# Minibinder mutations against a bacterial endonuclease

Target, a bacterial endonuclease: MHSYFVYIVSSRSRNLYTGVTNDLERRISQHKRGLVPGFTKHYRIHRLVYYEEFGDVRAAIEREKQVKHWNRQKRLALIEAQNPTWKDLTEFLFPKFKRTD

Starting binder: MTEREEARIAAGQLVQALARARDDPELVRRVRRTIRRLLRSPSVREAFREALREAARVFSTRLQALVNAGPGSRRLVRGALRVLREVE

In silico complex, binder last:
């Protein structure tokens, strides 16, 4: 039985990246360590600000595609409905993480 | 994070899971199990119930106002009320 996650990470200036993974803790750790090459590493996009859990990988992939096609305002609304103060959710989900910011 | 902020995240996750319950019925049980583990103190549980009532009310009102409600909207409202009963 596997879980899949669609997630959004943010820089401090609220530059956003949407991804999908079967291991959210590992993926966020990779983002925070700068081990994901490209855009997110360059702009220091590693704060977990939103996530959705799925039991079905196809549903997760379709959701990721949907969210990636949204404009910025729709993505901000999605985040702010649950996380209006833009807290990094990493320690809430995975308490063994030390704060790095 | 404050207890209020944590409660809001947890409530939103449950409402979101309820919205997908038709297509992924085990998701609600998984999310509820995780939320119960995170809601250990009575004060956090009370904050969660308050956040859930607000999230369920806002979501139900917006869906009924914006989209002619199909079975999904009614199921979300009933599911949210059941979850409120279960966490009490």
């Amino acid at each position: 039985m596997h879980s899949y996650f669609v997630y959004i990470v943010s820089s401090r200036s609220r530059n956003l990246y949407t991804g999908v993974t079967n291991d959210l803790e590992r993926r966020i750790s990779q983002h925070k360590r700068g081990l994901v090459p490209g855009f997110t590493k360059h702009y220091r996009i590693h704060r977990l600000v939103y996530y959705e859990e799925f039991g079905d990988v196809r549903a997760a992939i379709e959701r990721e595609k949907q969210v990636k096609h949204w404009n910025r305002q729709k993505r901000l609304a999605l985040i702010e409905a649950q996380n209006p103060t833009w807290k990094d959710l990493t320690e809430f989900l995975f308490p063994k993480f030390k704060r790095t910011d | 994070m404050t207890e209020r902020e944590e409660a809001r995240i947890a409530a939103g996750q449950l409402v979101q899971a309820l919205a997908r319950a038709r297509d992924d019925p085990e998701l609600v049980r998984r999310v509820r199990r995780t939320i119960r583990r995170l809601l250990r103190s009575p004060s956090v549980r009370e904050a969660f119930r308050e956040a859930l009532r607000e999230a369920a009310r806002v979501f139900s009102t917006r869906l009924q106002a914006l989209v002619n409600a199909g079975p999904g909207s009614r199921r979300l409202v009933r599911g949210a009320l059941r979850v409120l009963r279960e966490v009490e």

All structures and mutation effects described here come from computational prediction, not measurement.

## Design 1: phenylalanine in place of Met1, aspartate in place of Ile9, lysine in place of Arg20

Binder Met1 and Ile9 both touch target Leu89 and Phe92, while Arg20 lies against target Phe54 and hydrogen-bonds to the Glu53 backbone. The mutations bring a large predicted loss, with no reliable placement of the binder. A charged aspartate beside hydrophobic residues is one plausible cause.

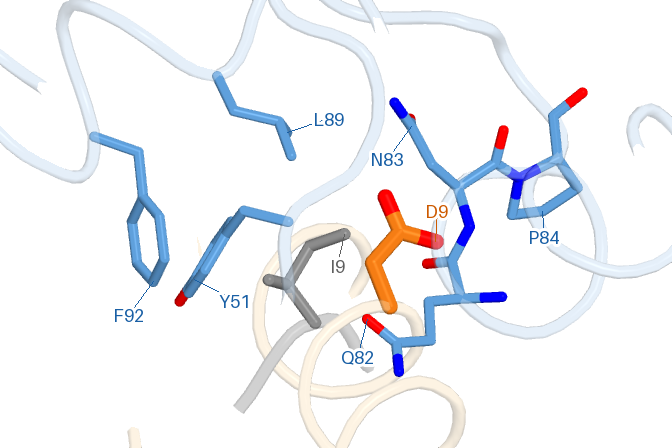
Aspartate (orange) in place of Ile9 (gray), overlaid on the parent pose near target Leu89 and Phe92 (blue). Here and below, any dashes link polar atoms that lie close in one sampled model; some don't hold up in repeat predictions, and the text doesn't count them.

## Design 2: glycine in place of Gln13, arginine in place of Gln16, serine in place of Arg20

In the binder's first helix, Gln13 hydrogen-bonds to target Gln82 and the Tyr51 backbone, Gln16 to Tyr50, and Arg20 to the Glu53 backbone. Predicted binding is far weaker, and the pose is uncertain. Glycine and serine probably cannot reach those partners.

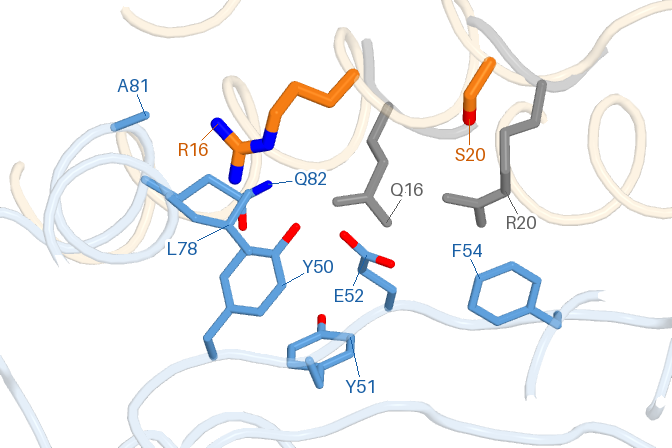
Arginine in place of Gln16 and serine in place of Arg20, overlaid near target Tyr50, Glu52 and Phe54.

## Design 3: aspartate in place of Glu5, lysine in place of Arg8, glycine in place of Ile9, tyrosine in place of Arg30

Binder Glu5, Arg8 and Arg30 hydrogen-bond to target Thr85, Ala81 and Ser3, respectively, and Ile9 touches Phe92. This set is expected to hurt badly. No dependable pose emerges, perhaps because shorter side chains miss their partners and glycine loosens the helix.

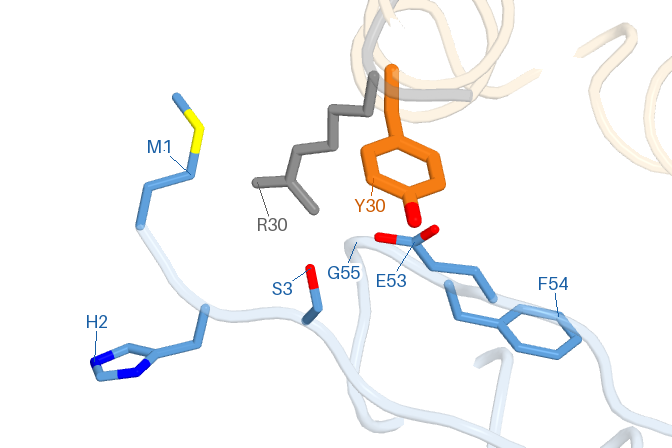
Tyrosine in place of Arg30, overlaid near target Met1, His2 and Ser3.

## Design 4: glutamine in place of Arg20, tyrosine in place of Phe59

Binder Arg20 contacts target Glu53 and Phe54; Phe59, in the third helix, has no regular target contact. The predicted loss is large and the placement unresolved. Either reduced reach at position 20 or disturbed packing within the binder could be responsible.

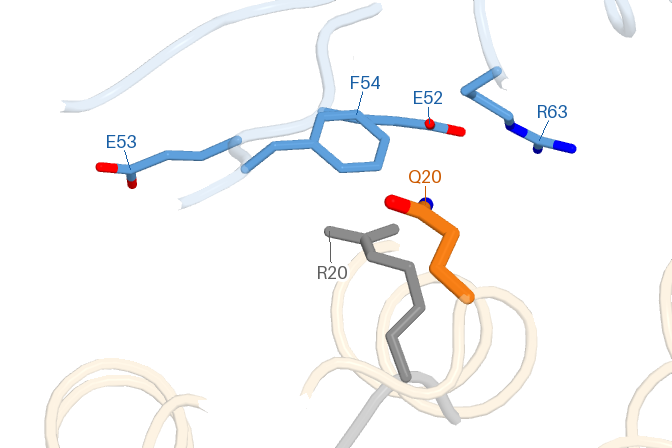
Glutamine in place of Arg20, with target Glu52, Glu53 and Phe54.

## Design 5: arginine in place of Glu6, valine in place of Ile9

Both binder residues touch target Phe92, and Ile9 also reaches Gln82, Asn83 and Leu89. The pair gives a predicted gain and becomes the parent sequence. Arg6 and Val9 each contact only Phe92. Arginine may suit the aromatic ring while valine keeps the site hydrophobic, but their contributions cannot be separated.

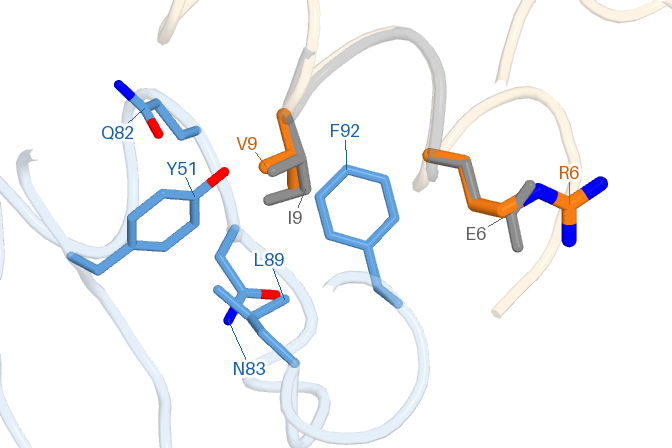
Arginine in place of Glu6 and valine in place of Ile9, near target Leu89 and Phe92.

## Design 6: phenylalanine in place of Gln13, methionine in place of Arg20

Binder Gln13 hydrogen-bonds to target Tyr51 and Gln82, and Arg20 now forms a salt bridge with Glu52. Predicted binding is much weaker, with no trustworthy pose. Neither nonpolar replacement can supply these bonds, which may explain the loss.

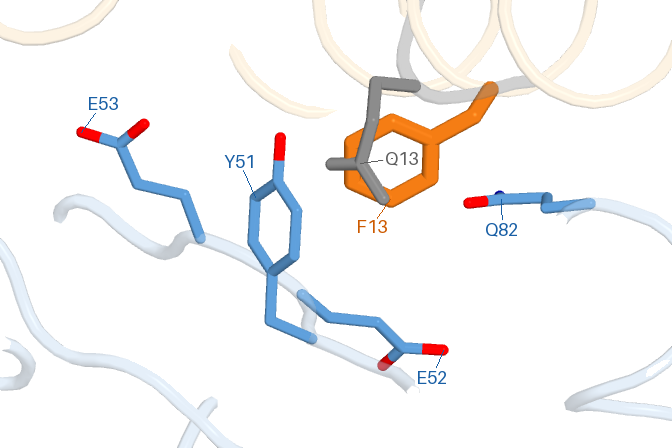
Phenylalanine in place of Gln13, overlaid near target Tyr51 and Gln82.

## Design 7: threonine in place of Gln16, glutamine in place of Arg20, isoleucine in place of Leu27

Binder Gln16 hydrogen-bonds to target Tyr50, Glu52 and Gln82; Arg20 pairs with Glu52, and Leu27 touches Glu53. A large predicted loss follows, leaving the placement in doubt. Replacement of Arg20 is again a suspect, though never yet tested alone.

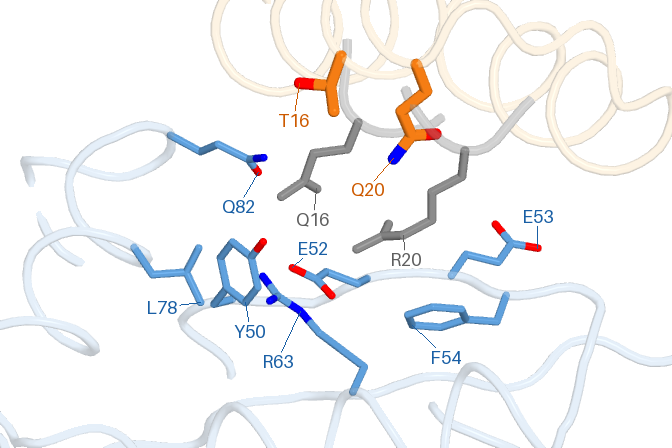
Threonine in place of Gln16 and glutamine in place of Arg20, overlaid near target Tyr50, Glu52 and Phe54.

## Design 8: glycine in place of Glu26

Glu26, in a binder loop, rests against the target's Met1. The mutation is expected to help and is carried forward. Glycine makes no lasting contact, but binder Leu27 moves from target Glu53 to Phe54, Val31 meets Glu53, and the Gly12 backbone hydrogen-bonds to Gln82. A more flexible loop may let the helices settle, despite losing a salt bridge from Arg30 to target Glu53.

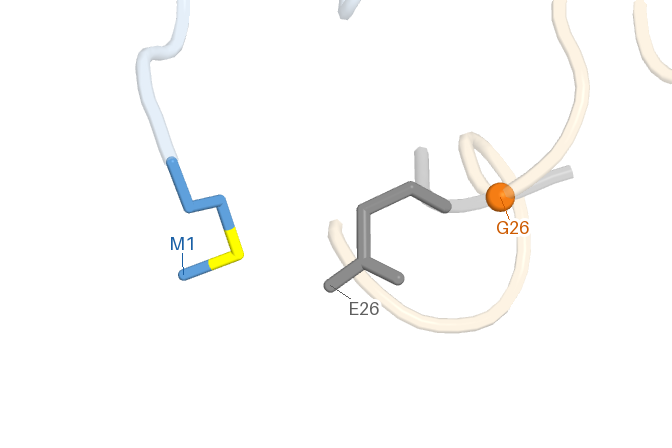
Glycine in place of Glu26, beside target Met1.

## Design 9: isoleucine in place of Gly12

Binder Gly12 approaches target Gln82 closely enough for a backbone hydrogen bond. Isoleucine produces a large predicted loss. The binder has no convincing pose, probably because a branched side chain does not fit here.

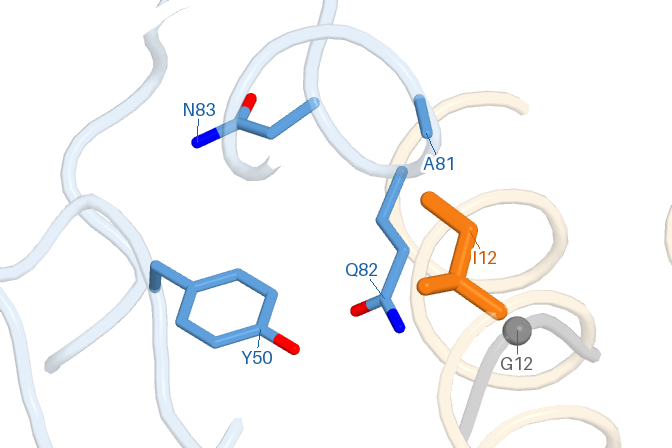
Isoleucine in place of Gly12, overlaid near target Ala81 and Gln82.

## Design 10: serine in place of Gln16, isoleucine in place of Leu27, alanine in place of Arg33, glycine in place of Ala80

Binder Gln16 bonds to target Tyr50, Glu52 and Gln82, Leu27 touches Phe54, and Arg33 grazes target Met1; Ala80 is off the interface. Predicted binding is stronger, making this the parent sequence. Ser16 only brushes target Glu52, so the glutamine's bonds appear dispensable. Ile27 spans target Glu53 and Phe54, and binder Asp24 gains contacts with Phe54 and Asp56. Better seating of this loop may account for the combined gain.

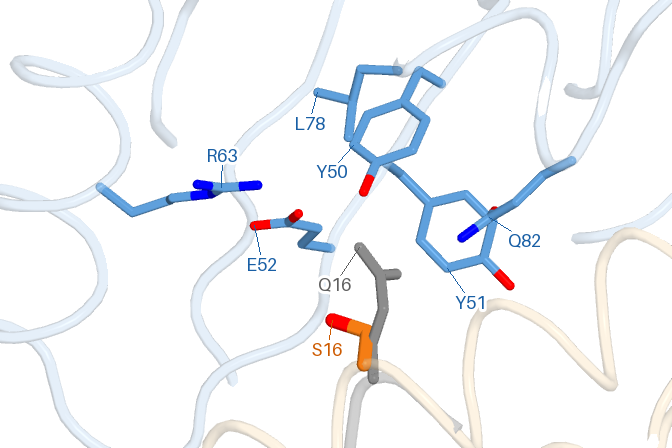
Serine in place of Gln16, with target Tyr50, Glu52 and Gln82.

## Design 11: serine in place of Ala21, tyrosine in place of Phe59, leucine in place of Arg62

None of these binder residues consistently touches the target. Together the mutations are expected to hurt greatly, and no reliable pose remains. Interface contacts offer no explanation; the binder's fold may be affected.

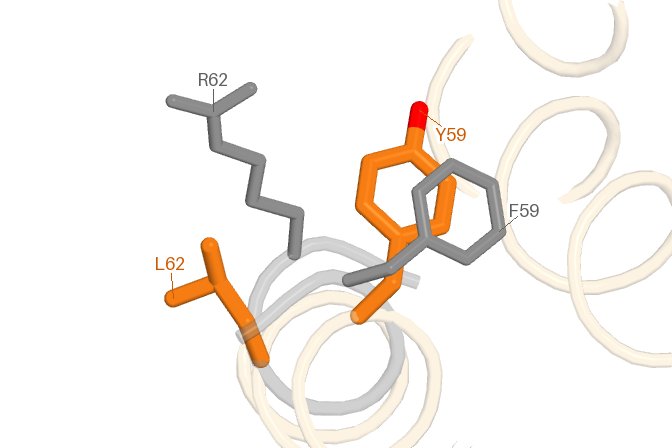
Tyrosine in place of Phe59 and leucine in place of Arg62, overlaid on the parent pose with no target residue nearby.

## Design 12: serine in place of Ala21, glutamate in place of Ala47, leucine in place of Arg62

These positions also lie off the interface, with Ala47 in the binder's third helix. Predicted binding is far weaker and the placement uncertain. Again, the contacts do not identify a cause.

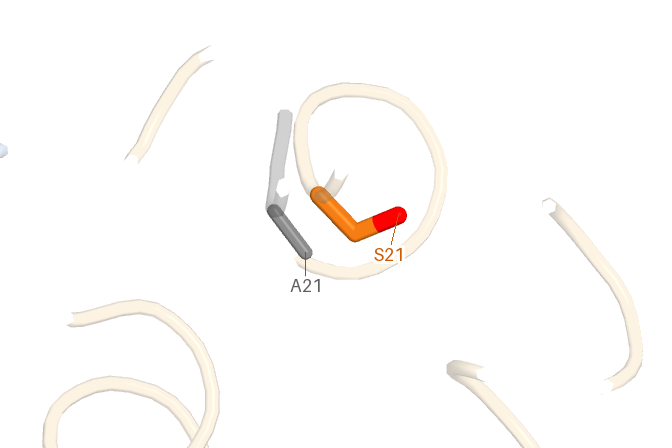
Serine in place of Ala21, with no target residue nearby.

## Design 13: histidine in place of Arg20

Binder Arg20 lies on target Phe54 and hydrogen-bonds to the Glu53 backbone. This single mutation causes a large predicted loss. Histidine still touches Phe54 but lacks the bond; the pose shifts, and binder Asp24 loses its bonds to target Gly55 and Asp56. Arginine's long reach as a hydrogen-bond donor probably anchors this region, consistent with every earlier replacement.

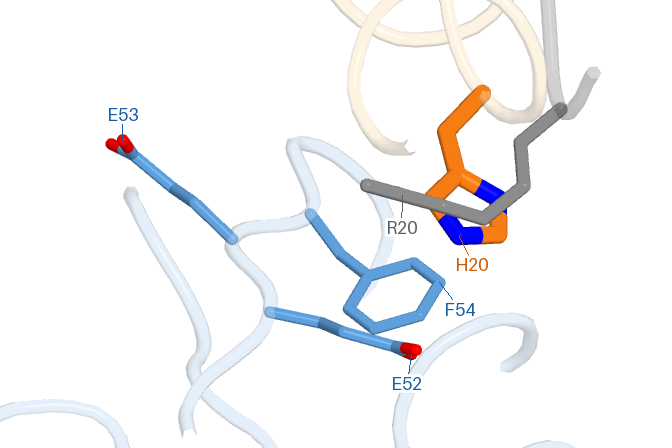
Histidine in place of Arg20, with target Glu52, Glu53 and Phe54.

## Design 14: asparagine in place of Asp24

Binder Asp24 touches target Phe54 and hydrogen-bonds to the backbone of Gly55 and Asp56. Predicted binding is much weaker with asparagine, which only skims Phe54 and Gly55. A carboxylate likely accepts bonds from these backbone NH groups better than a neutral amide does.

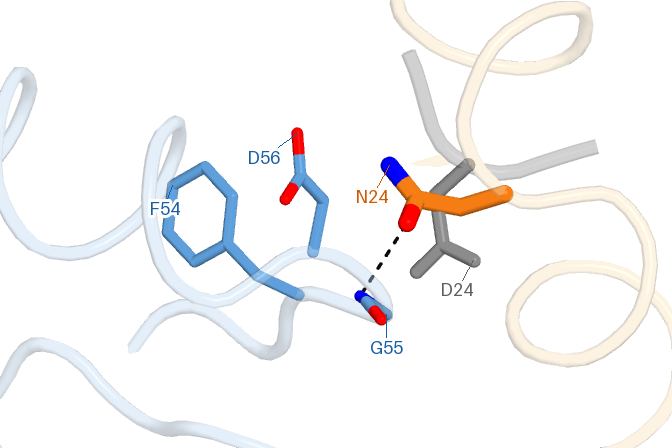
Asparagine in place of Asp24 near target Phe54, Gly55 and Asp56, with the parent overlaid on the new pose.

## Design 15: serine in place of Ala21, threonine in place of Arg40, leucine in place of Arg62

All three binder residues, including Arg40 in a loop, lack stable target contacts. The outcome is a predicted gain, and the mutations are retained. The replacements stay off the interface, but binder Asp24 now touches target Ala59 and Leu39 reaches Phe92, suggesting an indirect effect. Since Ser21 and Leu62 are tolerated here, suspicion in designs 11 and 12 falls on Tyr59 and Glu47.

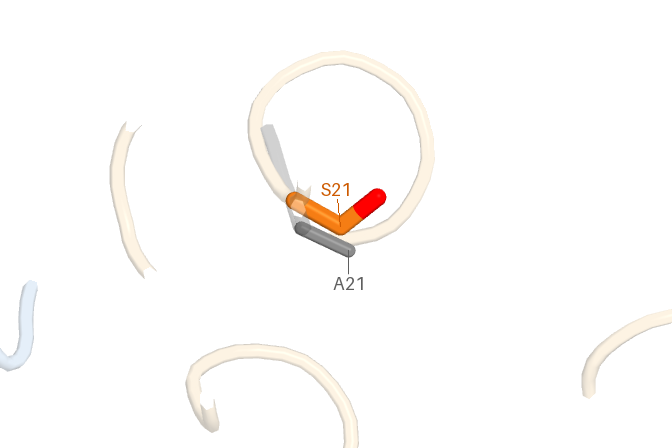
Serine in place of Ala21, with no target residue in range.

## Design 16: lysine in place of Val31

Val31, in the binder's second helix, rests against target Glu53. Lysine is expected to hurt substantially. It forms a salt bridge with Glu53, as does binder Arg30, but Asp24 loses its contact with target Phe54 and its bond to Asp56, and Glu5 loses its salt bridge with Lys87. The new pairing seems to come at the expense of the overall fit.

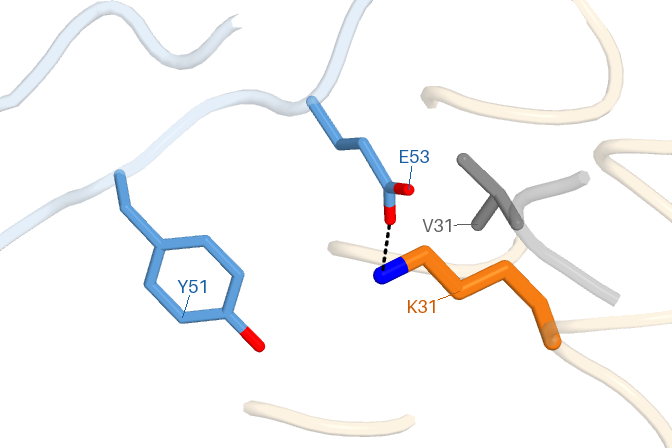
Lysine in place of Val31, with target Tyr51 and Glu53.

## Design 17: glutamate in place of Arg6, isoleucine in place of Arg8, alanine in place of Ile27, leucine in place of Phe48

Binder Arg6 touches target Phe92, Arg8 hydrogen-bonds to the Ala81 backbone, and Ile27 covers Glu53 and Phe54; Phe48 is off the interface. The predicted loss is large. Glu6 still touches Phe92, but Ile8 lacks the hydrogen bond, Ala27 loses contact and the pose shifts. Weakening two separate anchors is a plausible cause.

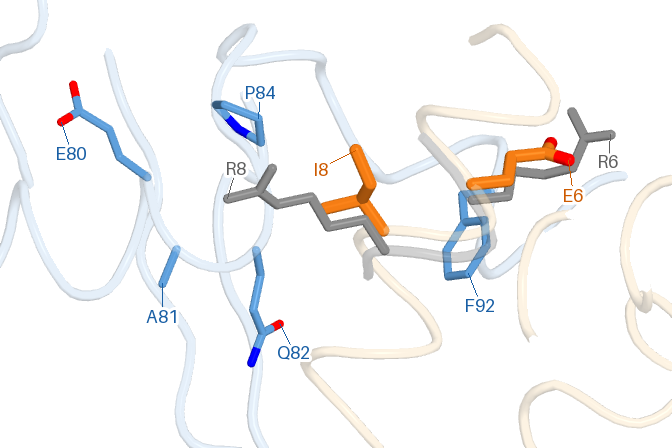
Glutamate in place of Arg6 and isoleucine in place of Arg8, with target Ala81, Gln82 and Phe92.

## What the predictions favor

Design 15 is best overall, with a confidently modelled interface and far stronger predicted binding than the starting binder.

Final sequence: MTERERARVAAGQLVSALARSRDDPGIVRRVRATIRRLLTSPSVREAFREALREAARVFSTLLQALVNAGPGSRRLVRGGLRVLREVE

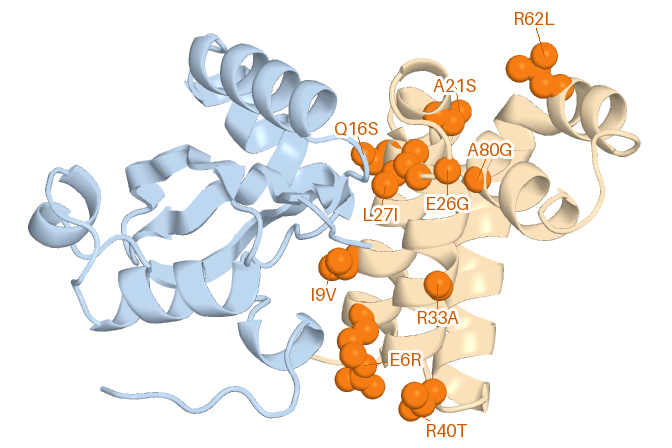
The final complex, with the target pale blue, the binder pale orange and mutated side chains as orange spheres.

Along the target's Tyr51–Asp56 stretch, the predictions favor side chains that bond to exposed backbone: arginine at binder position 20, aspartate at 24 and, on less direct evidence, glutamine at 13. Compact hydrophobic residues at 27 and 31 cover target Glu53 and Phe54, alongside a flexible glycine at 26.

Around target Phe92, the favored binder presents Met1, Arg6, Val9, Leu38 and Leu39. Nearby, binder Glu5 pairs with target Lys87, Arg8 bonds to the Ala81 backbone, and Gly12 allows close approach to Gln82.

The predictions argue against bulk at binder position 12, loss of the carboxylate at 24, replacement of Arg20 and lysine at 31. Additional polar contacts are not necessarily favored, and mutations away from the interface can shift predicted binding in either direction.